The surface that this binder covers mixes aromatic side chains, charged groups and exposed backbone, drawn from the helices, strands and loops of a bacterial N-acetylmuramoyl-L-alanine amidase domain-containing protein. The binder is a 70-residue minibinder with three helices.

Target sequence: MKIINKCLIKEEFEEYIKKKRISRKIDKVVLHHTWDTIEQWQKGEVSCNYYKKMYEEKGWESGPHLFVAPEGIWLFTDINIQGTHSNEGNRGSIGIEMVGRYDDRLPSGKVWENTKAVLKVLLTKLNLKLKDIRFHREYNPHKSCPGKAVTKKWLRAQLKNCLI

Starting binder sequence: SDAARFIQHLLHGSHQGDDDPATRRMLRRAVAELRAAGARLSTPGDPAEFSVADLSPEQREQLSRDLDRV

This is the structural model for those sequences.
């Protein structure tokens, strides 16, 4: 499996997307959480290379497109390649993984700041609206991903000032 | 462990929760590995056809608790 495996700060990500030539139709983004904790990520117990190996064991040729960590936005699957992250949600989407576990707490701090920047940049580039942000559980109803605490109501409140 | 983490990811939706043959084989291997290491895991019935998609909410919660003790 080919991955980019490069970390960009918010400003670098914006420039990367502005210059990126999009070669497929993308009409939504799908939000996930890793369920692995920020602490596990910071200790190196999980990483892009860790997830690459796990996905390769499943026989996957691609994964989600982005991992959003406190230090920045990690490029994983090239956005011009269809990802593997949400079954029927894979087609025509960008898969975004927030590092952390958000069943009992909301995303916050650097992870949430970076995630908001990603969403703003992608919705602008792709001419998408708030309604085009989907949750993994919409495609896999048995799952809580991107976390039980992460709701459409909360997301709308968080993004109204960034996207108006 | 990697085996326990893999199953927790299937249960909690951090990865694509596929019911495909490869995912079922990996799940079966992970369960067998943990049981060979002495874990007590509550899984339903037929060892040939186990999938996390078939678990009730109670069964998912119990399996998740079992995995936390590993």
């Amino acid at each position: 499996m080919k991955i980019i495996n490069k970390c960009l700060i918010k400003e670098e990500f914006e420039e990367y997307i502005k210059k990126k030539r999009i070669s497929r139709k993308i009409d939504k983004v799908v939000l996930h959480h890793t369920w692995d904790t920020i602490e596990q990520w910071q200790k190196g117990e999980v990483s892009c290379n860790y997830y690459k190996k796990m996905y390769e064991e499943k026989g996957w040729e691609s994964g989600p497109h982005l991992f959003v960590a406190p230090e920045g936005i990690w490029l994983f699957t090239d956005i011009n390649i269809q990802g593997t992250h949400s079954n029927e949600g894979n087609r025509g989407s960008i898969g975004i993984e927030m590092v952390g576990r958000y069943d009992d707490r909301l995303p916050s701090g650097k992870v949430w700041e970076n995630t908001k920047a990603v969403l703003k940049v992608l919705l602008t580039k792709l001419n998408l609206k708030l309604k085009d942000i989907r949750f993994h559980r919409e495609y896999n109803p048995h799952k809580s991903c991107p976390g039980k605490a992460v709701t459409k109501k909360w997301l709308r409140a968080q993004l109204k000032n960034c996207l108006i | 462990s990697d085996a326990a983490r893999f199953i927790q990811h299937l249960l909690h939706g951090s990865h694509q929760g596929d019911d495909d043959p490869a995912t079922r084989r990996m799940l079966r291997r992970a369960v067998a590995e943990l049981r060979a290491a002495g874990a007590r895991l509550s899984t339903p019935g037929d060892p040939a056809e186990f999938s996390v998609a078939d678990l009730s909410p109670e069964q998912r919660e119990q399996l998740s608790r079992d995995l936390d003790r590993v």

All structures here are computed, and so is every verdict on whether binding rises, falls or holds; nothing is measured.

At the start, the binder's first helix lies across target W35, D36, Y50 and M54, and the loop after it reaches toward W60, H85, N87 and K143. The second helix meets target E57 and K58, and the third touches H142. Each round makes substitutions in the baseline, the best design so far. Substituted residues always belong to the binder, and the partners they touch belong to the target.

Round 1 makes Q16P. In the binder's loop, Q16 packs on target W60 and the stretch from T84 to N87, with hydrogen bonds to K58, S86, N87 and N90. Predicted binding is on par with the baseline. Proline keeps only the packing on W60 and H85, which suggests that those hydrogen bonds add little net benefit in the starting design. The baseline stays.

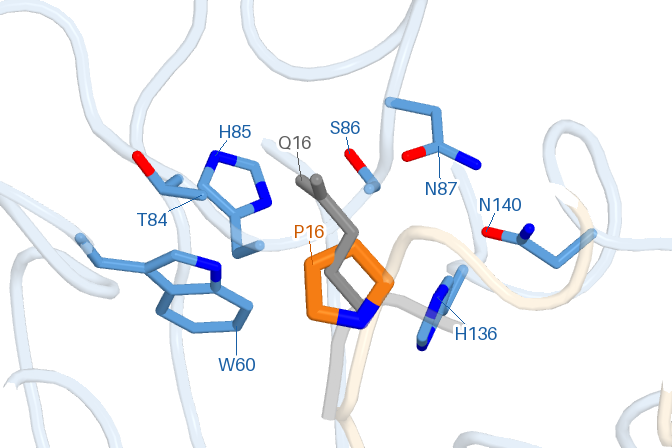
Q16P near target W60, H85 and N87, with the old side chain gray, the new one orange and target residues blue. Here and below, any dashes link polar atoms that lie close in one sampled model; only those that persist from model to model count as bonds in the text.

Round 2 makes R5H+L10H in the first helix. R5 forms a salt bridge with target D36 and packs on V46 and Y50, while L10 bonds to K143 through its backbone. Per the model, binding moves neither up nor down. H5 hydrogen-bonds to D36 and Y50, and H10 keeps the backbone bond while adding one to K58. These may offset the lost salt bridge, but the pair is not kept.

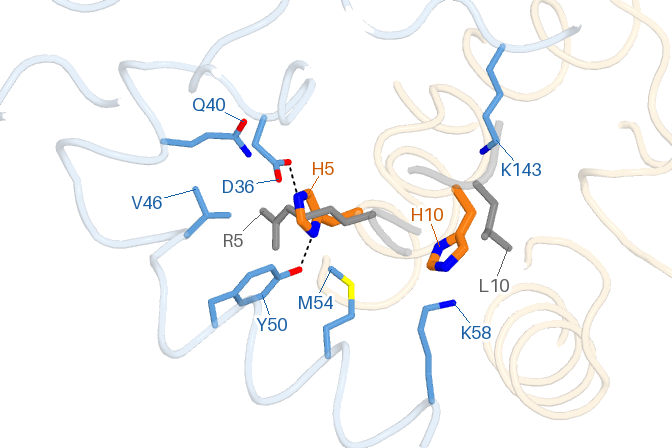
R5H+L10H with target D36, Y50, K58 and K143.

For round 3, consider R5K+D18E, which replaces the arginine paired with target D36 and a loop aspartate that has no steady partner. The pair is expected to leave binding alone. K5 retains only packing on Y50, and E18 grazes H142 and K143. The D36 salt bridge looks dispensable here, and the baseline is unchanged.

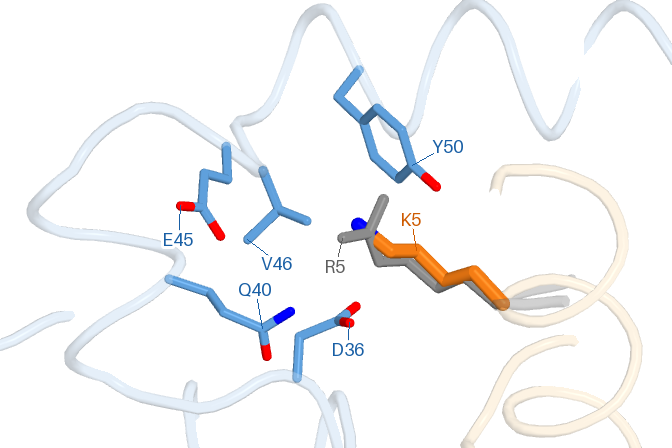
R5K beside target D36, V46 and Y50.

Round 4 makes R5K+Q16I, removing both the arginine at target D36 and the glutamine lying along T84 to N87. The variant is predicted to bind about equally well. K5 makes only glancing contacts, while I16 packs on K58 and bonds to K143 through its backbone. Binder H15 picks up target T34 and F67, so the loop may compensate by rearranging. Neither substitution is retained.

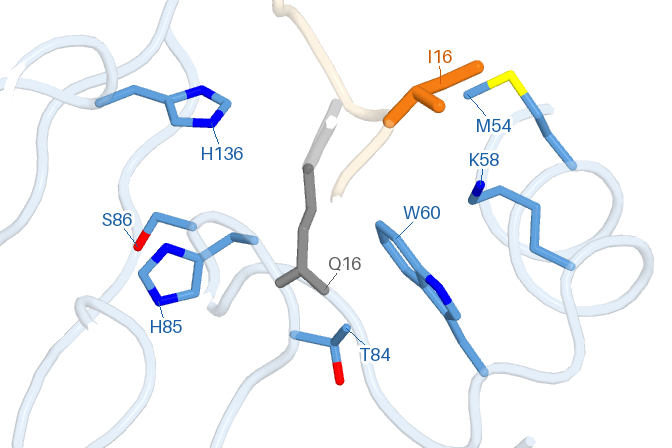
Q16I among target K58, W60 and H85.

Round 5 makes H15M. This loop histidine packs on target M54 and Y55, and its backbone bonds to K143. Predicted binding is better than the baseline's. Methionine keeps the backbone bond and packs on M54 and K58, and binder D20 gains a salt bridge with K58. A flexible, nonpolar chain plausibly fits between M54 and the hydrocarbon stem of K58 better than a polar ring does. H15M joins the baseline.

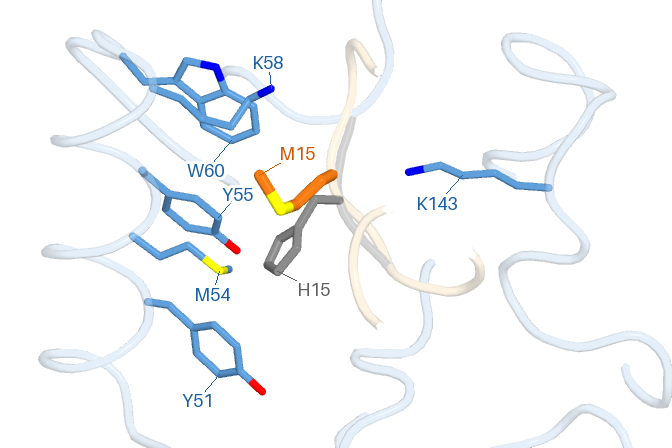
H15M beside target M54, Y55 and K58.

Round 6 makes L10F, at a first-helix leucine that now only brushes target K143. Per the model, binding moves sharply downward, and no reliable bound arrangement emerges. There are therefore no new contacts to read. Histidine was tolerated here in an earlier setting, so a ring alone is not the explanation; the larger phenyl group may crowd its neighbors.

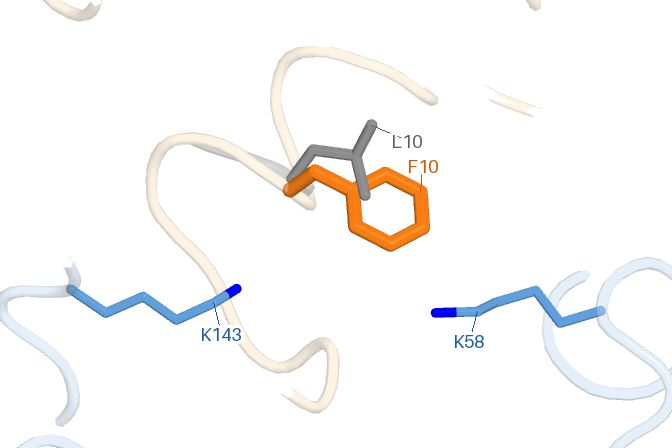
L10F near target K58 and K143.

In round 7, consider Q16E. The baseline glutamine packs on target W60 and T84 to N87, and hydrogen-bonds to N90 and the backbone of H85 to N87. The substitution is predicted to worsen binding. Glutamate keeps much of this network, but the bond to S86 disappears, as does the salt bridge from binder D20 to K58. A charge may be costly in this particular placement, with no salt bridge to repay it.

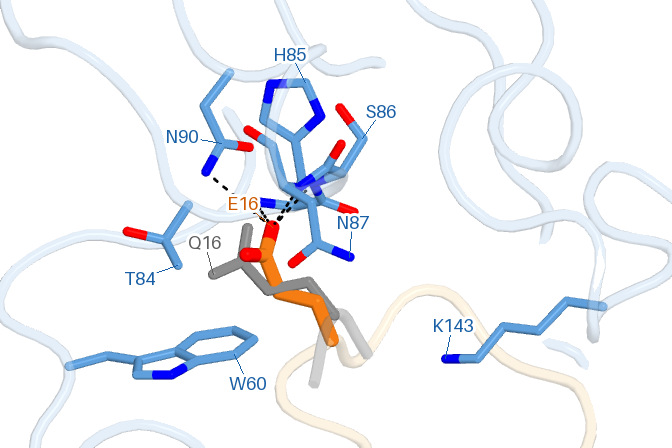
Q16E alongside target W60, H85, S86 and N87.

Round 8 makes M26K in the second helix, where methionine packs on target E57 and K58. The variant is expected to bind far worse, and its position on the target cannot be modelled with confidence. Lysine might seem a natural partner for E57, but it also brings positive charge near K58 and removes nonpolar surface. Either effect could be responsible.

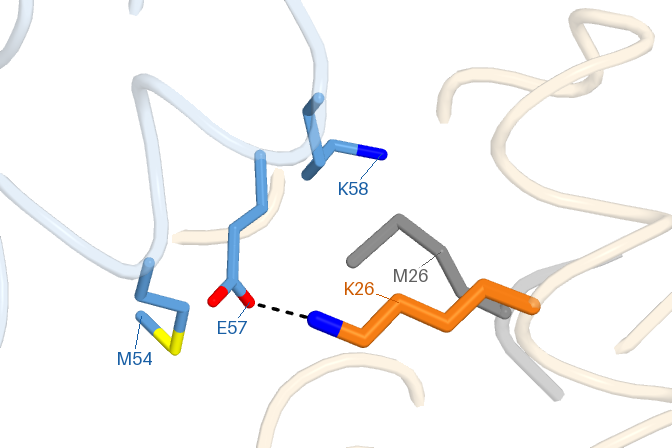
M26K next to target M54, E57 and K58.

Round 9 makes Q16E+D19N, changing the glutamine against target T84 to N87 and a loop aspartate with no lasting contact. Predicted binding is worse than the baseline's. E16 now hydrogen-bonds to N87, H136 and N140, N19 finds no partner, and binder H12 loses a backbone bond to target H33. The glutamate can evidently sit in more than one way, though here it still lacks a salt bridge.

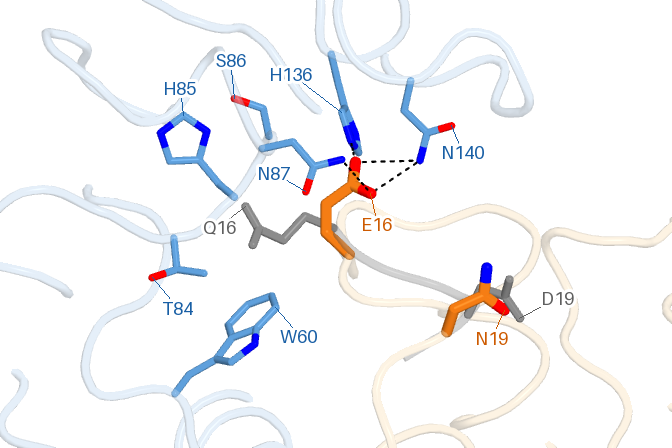
Q16E+D19N, with target N87, H136 and N140.

Round 10 makes M15W, at the methionine resting on target M54 and K58. Per the model, binding moves downward. Tryptophan reaches Y55 and W60 as well, but the salt bridge between binder D20 and K58 is lost. The rigid indole may disturb the loop around K58, a reminder that broader contact need not mean a better fit.

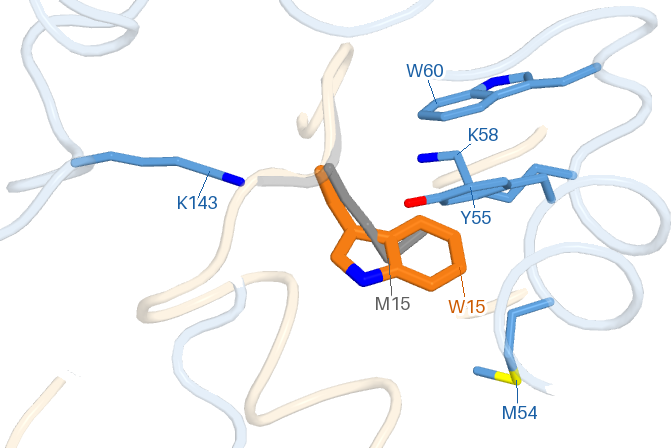
M15W among target M54, Y55, K58 and W60.

For round 11, consider Q16S, which shortens the side chain spanning target W60 and T84 to N87. It is expected to weaken binding. Serine only skims K58 and N87, and binder H12 and G17 lose backbone bonds to H33 and K58. Proline and isoleucine were tolerated before H15M, so serine may simply fill too little space, or the loop may have become more selective.

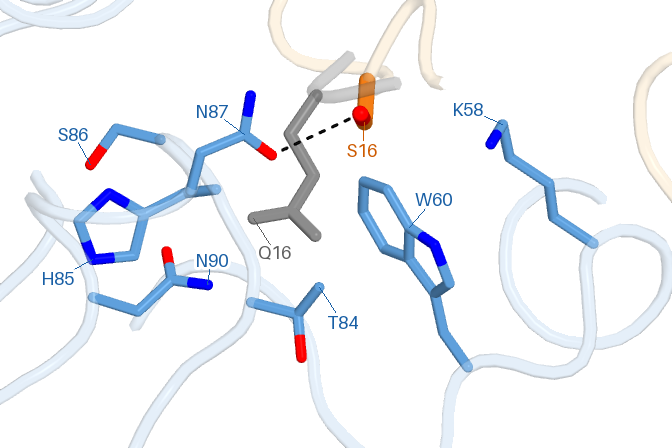
Q16S near target K58, W60 and N87.

Round 12 makes S64P in the third helix, where serine lightly touches target W35. The variant is predicted to bind worse. Proline has no steady contact, and although binder R60 gains a hydrogen bond to the backbone of H142, D20 loses K58. Proline cannot donate a helical backbone hydrogen bond, so distortion of the binder is a plausible cause.

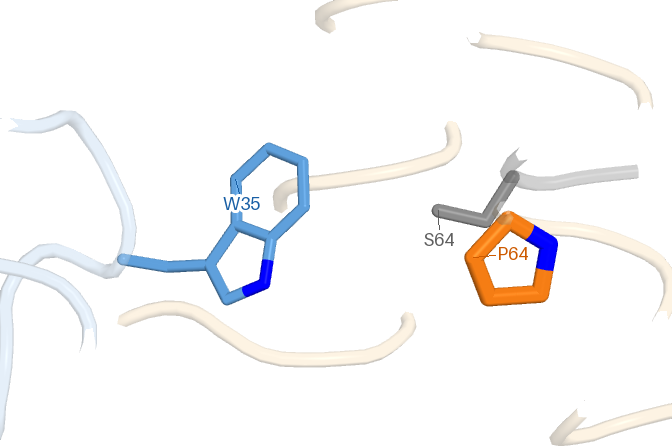
S64P beside target W35.

Round 13 makes Q8L+T23S. In the first helix Q8 packs on target W35, and in the second T23 hydrogen-bonds to K58. Predicted binding falls below that of the baseline. L8 and S23 preserve those same interactions, so the contacts do not explain the decline, and neither substitution can be singled out.

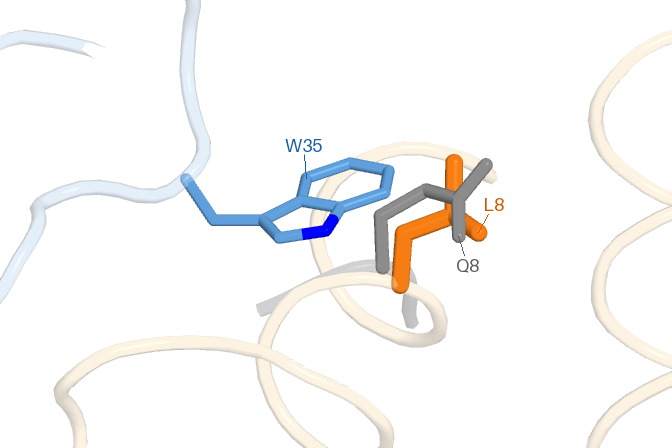
Q8L against target W35.

Round 14 makes M15R, again at the methionine packed on target M54 and K58. Per the model, binding moves steeply downward, with no trustworthy complex to inspect. Arginine would put a positive charge on a largely nonpolar patch near K58 and K143. Together with histidine and tryptophan, it suggests that this site prefers an uncharged, flexible chain of moderate size.

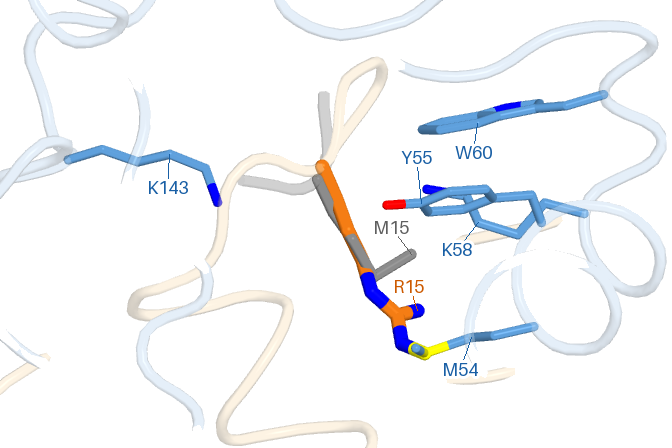
M15R with target M54, K58 and K143.

In round 15, consider D20S+A53W, both in loops. D20 holds the salt bridge to target K58, and A53 just reaches H142. The pair is predicted to worsen binding. Neither new residue makes steady contact, and binder G17 also loses its bond to K58, although S14 gains Y55 and E97. Losing the salt bridge is a reasonable explanation, but the bulky tryptophan may contribute.

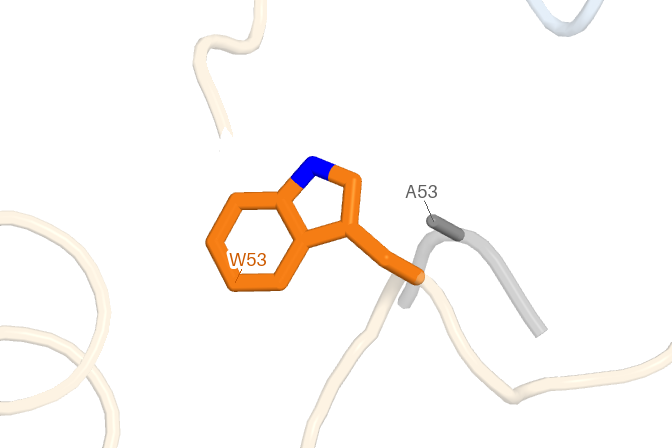
A53W, with no target residue close enough to be drawn.

Round 16 makes R60Q in the third helix, where arginine packs on target H142. The variant is expected to bind much worse. Glutamine makes no lasting contact, and the loop suffers too: binder G13 loses K143, and S14 loses H32 and E97. The arginine may help hold the binder in a position that seats this loop.

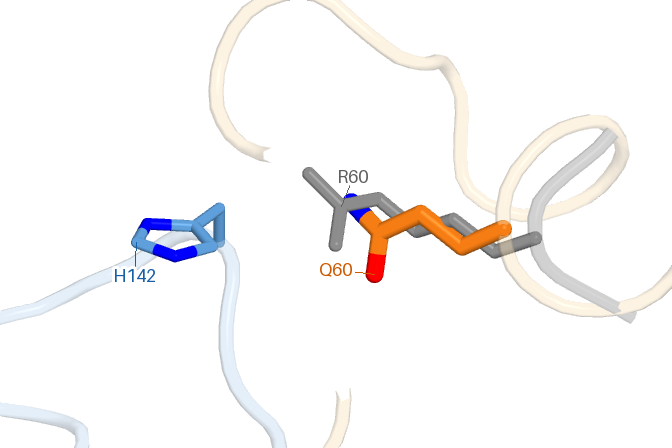
R60Q near target H142.

Round 17 makes Q8N, shortening the glutamine that lies on target W35. Predicted binding matches the baseline. Asparagine still packs on W35, so either amide seems able to cover the ring. Elsewhere binder M15 gains Y55 and H9 loses Y50. The baseline remains the starting design with H15M alone.

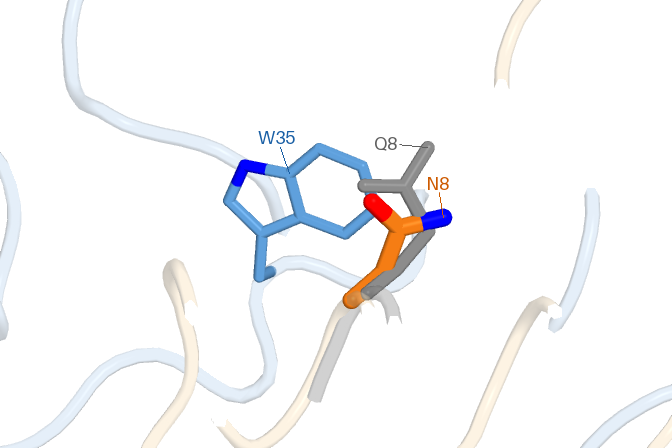
Q8N against target W35.

Round 18 makes L10N+T23Y. L10 is in slight contact with target K143, and T23 hydrogen-bonds to K58. Per the model, binding moves far downward, and the binder has no dependable placement. Asparagine is a poorer helix former than leucine, and tyrosine could crowd K58, but the two effects cannot be separated.

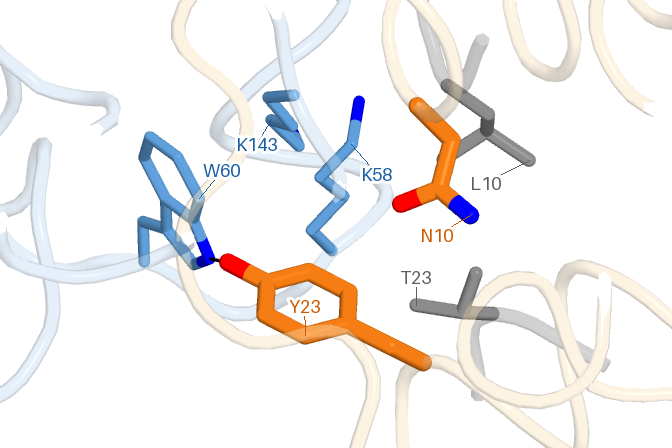
L10N+T23Y with target K58, W60 and K143.

For round 19, consider Q16E+D68E. Q16 lies along target W60 and T84 to N87, while D68 in the third helix has no steady partner. The pair is predicted to improve binding greatly, and it becomes the baseline. E16 hydrogen-bonds to N87, H136 and N140, as in round 9, but now also forms a salt bridge with K143. E68, longer than aspartate by a methylene, forms another with R101, and binder D2 gains target Y50.

Q16E alone lowered predicted binding, so the gain depends on D68E being present. The R101 link may position the binder so that E16 can reach K143. D68E is never tested alone, however, and whether E16 helps remains open.

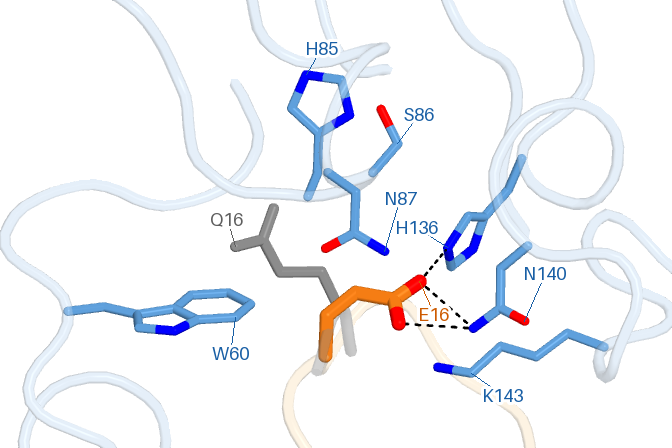
Q16E among target N87, H136, N140 and K143.

The best design overall carries H15M+Q16E+D68E. Its modelled interface is confident, and its predicted binding is far better than that of the start.

Final binder sequence: SDAARFIQHLLHGSMEGDDDPATRRMLRRAVAELRAAGARLSTPGDPAEFSVADLSPEQREQLSRDLERV

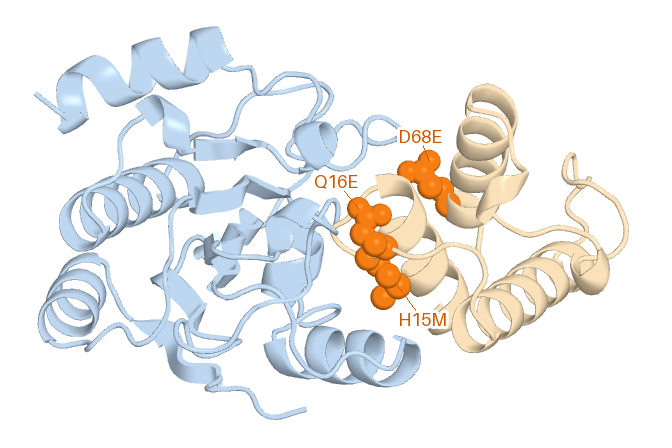
The final complex, with the target pale blue, the binder pale orange and the side chains that differ from the start as orange spheres.

The predictions favor a binder that surrounds target K58 and seats its loop against K143. Binder position 15 is best served by methionine, flexible and nonpolar, over target M54, Y55, K58 and W60. Around it, the favored design keeps acidic D20 and hydroxyl-bearing T23 for K58, and nonpolar M26 against E57. Glutamate at 68 reaches target R101, and glutamate at 16 is favored only in its company, where it pairs with K143.

In the first helix, an amide at position 8 suits target W35, H9 hydrogen-bonds to D36, and position 5 appears tolerant, at least in the starting design. L10 and R60 are worth keeping despite their sparse direct contacts. The predictions argue against positive charge at 15 or 26, tryptophan at 15, phenylalanine at 10, serine at 16, glutamine at 60 and proline at 64 in the third helix.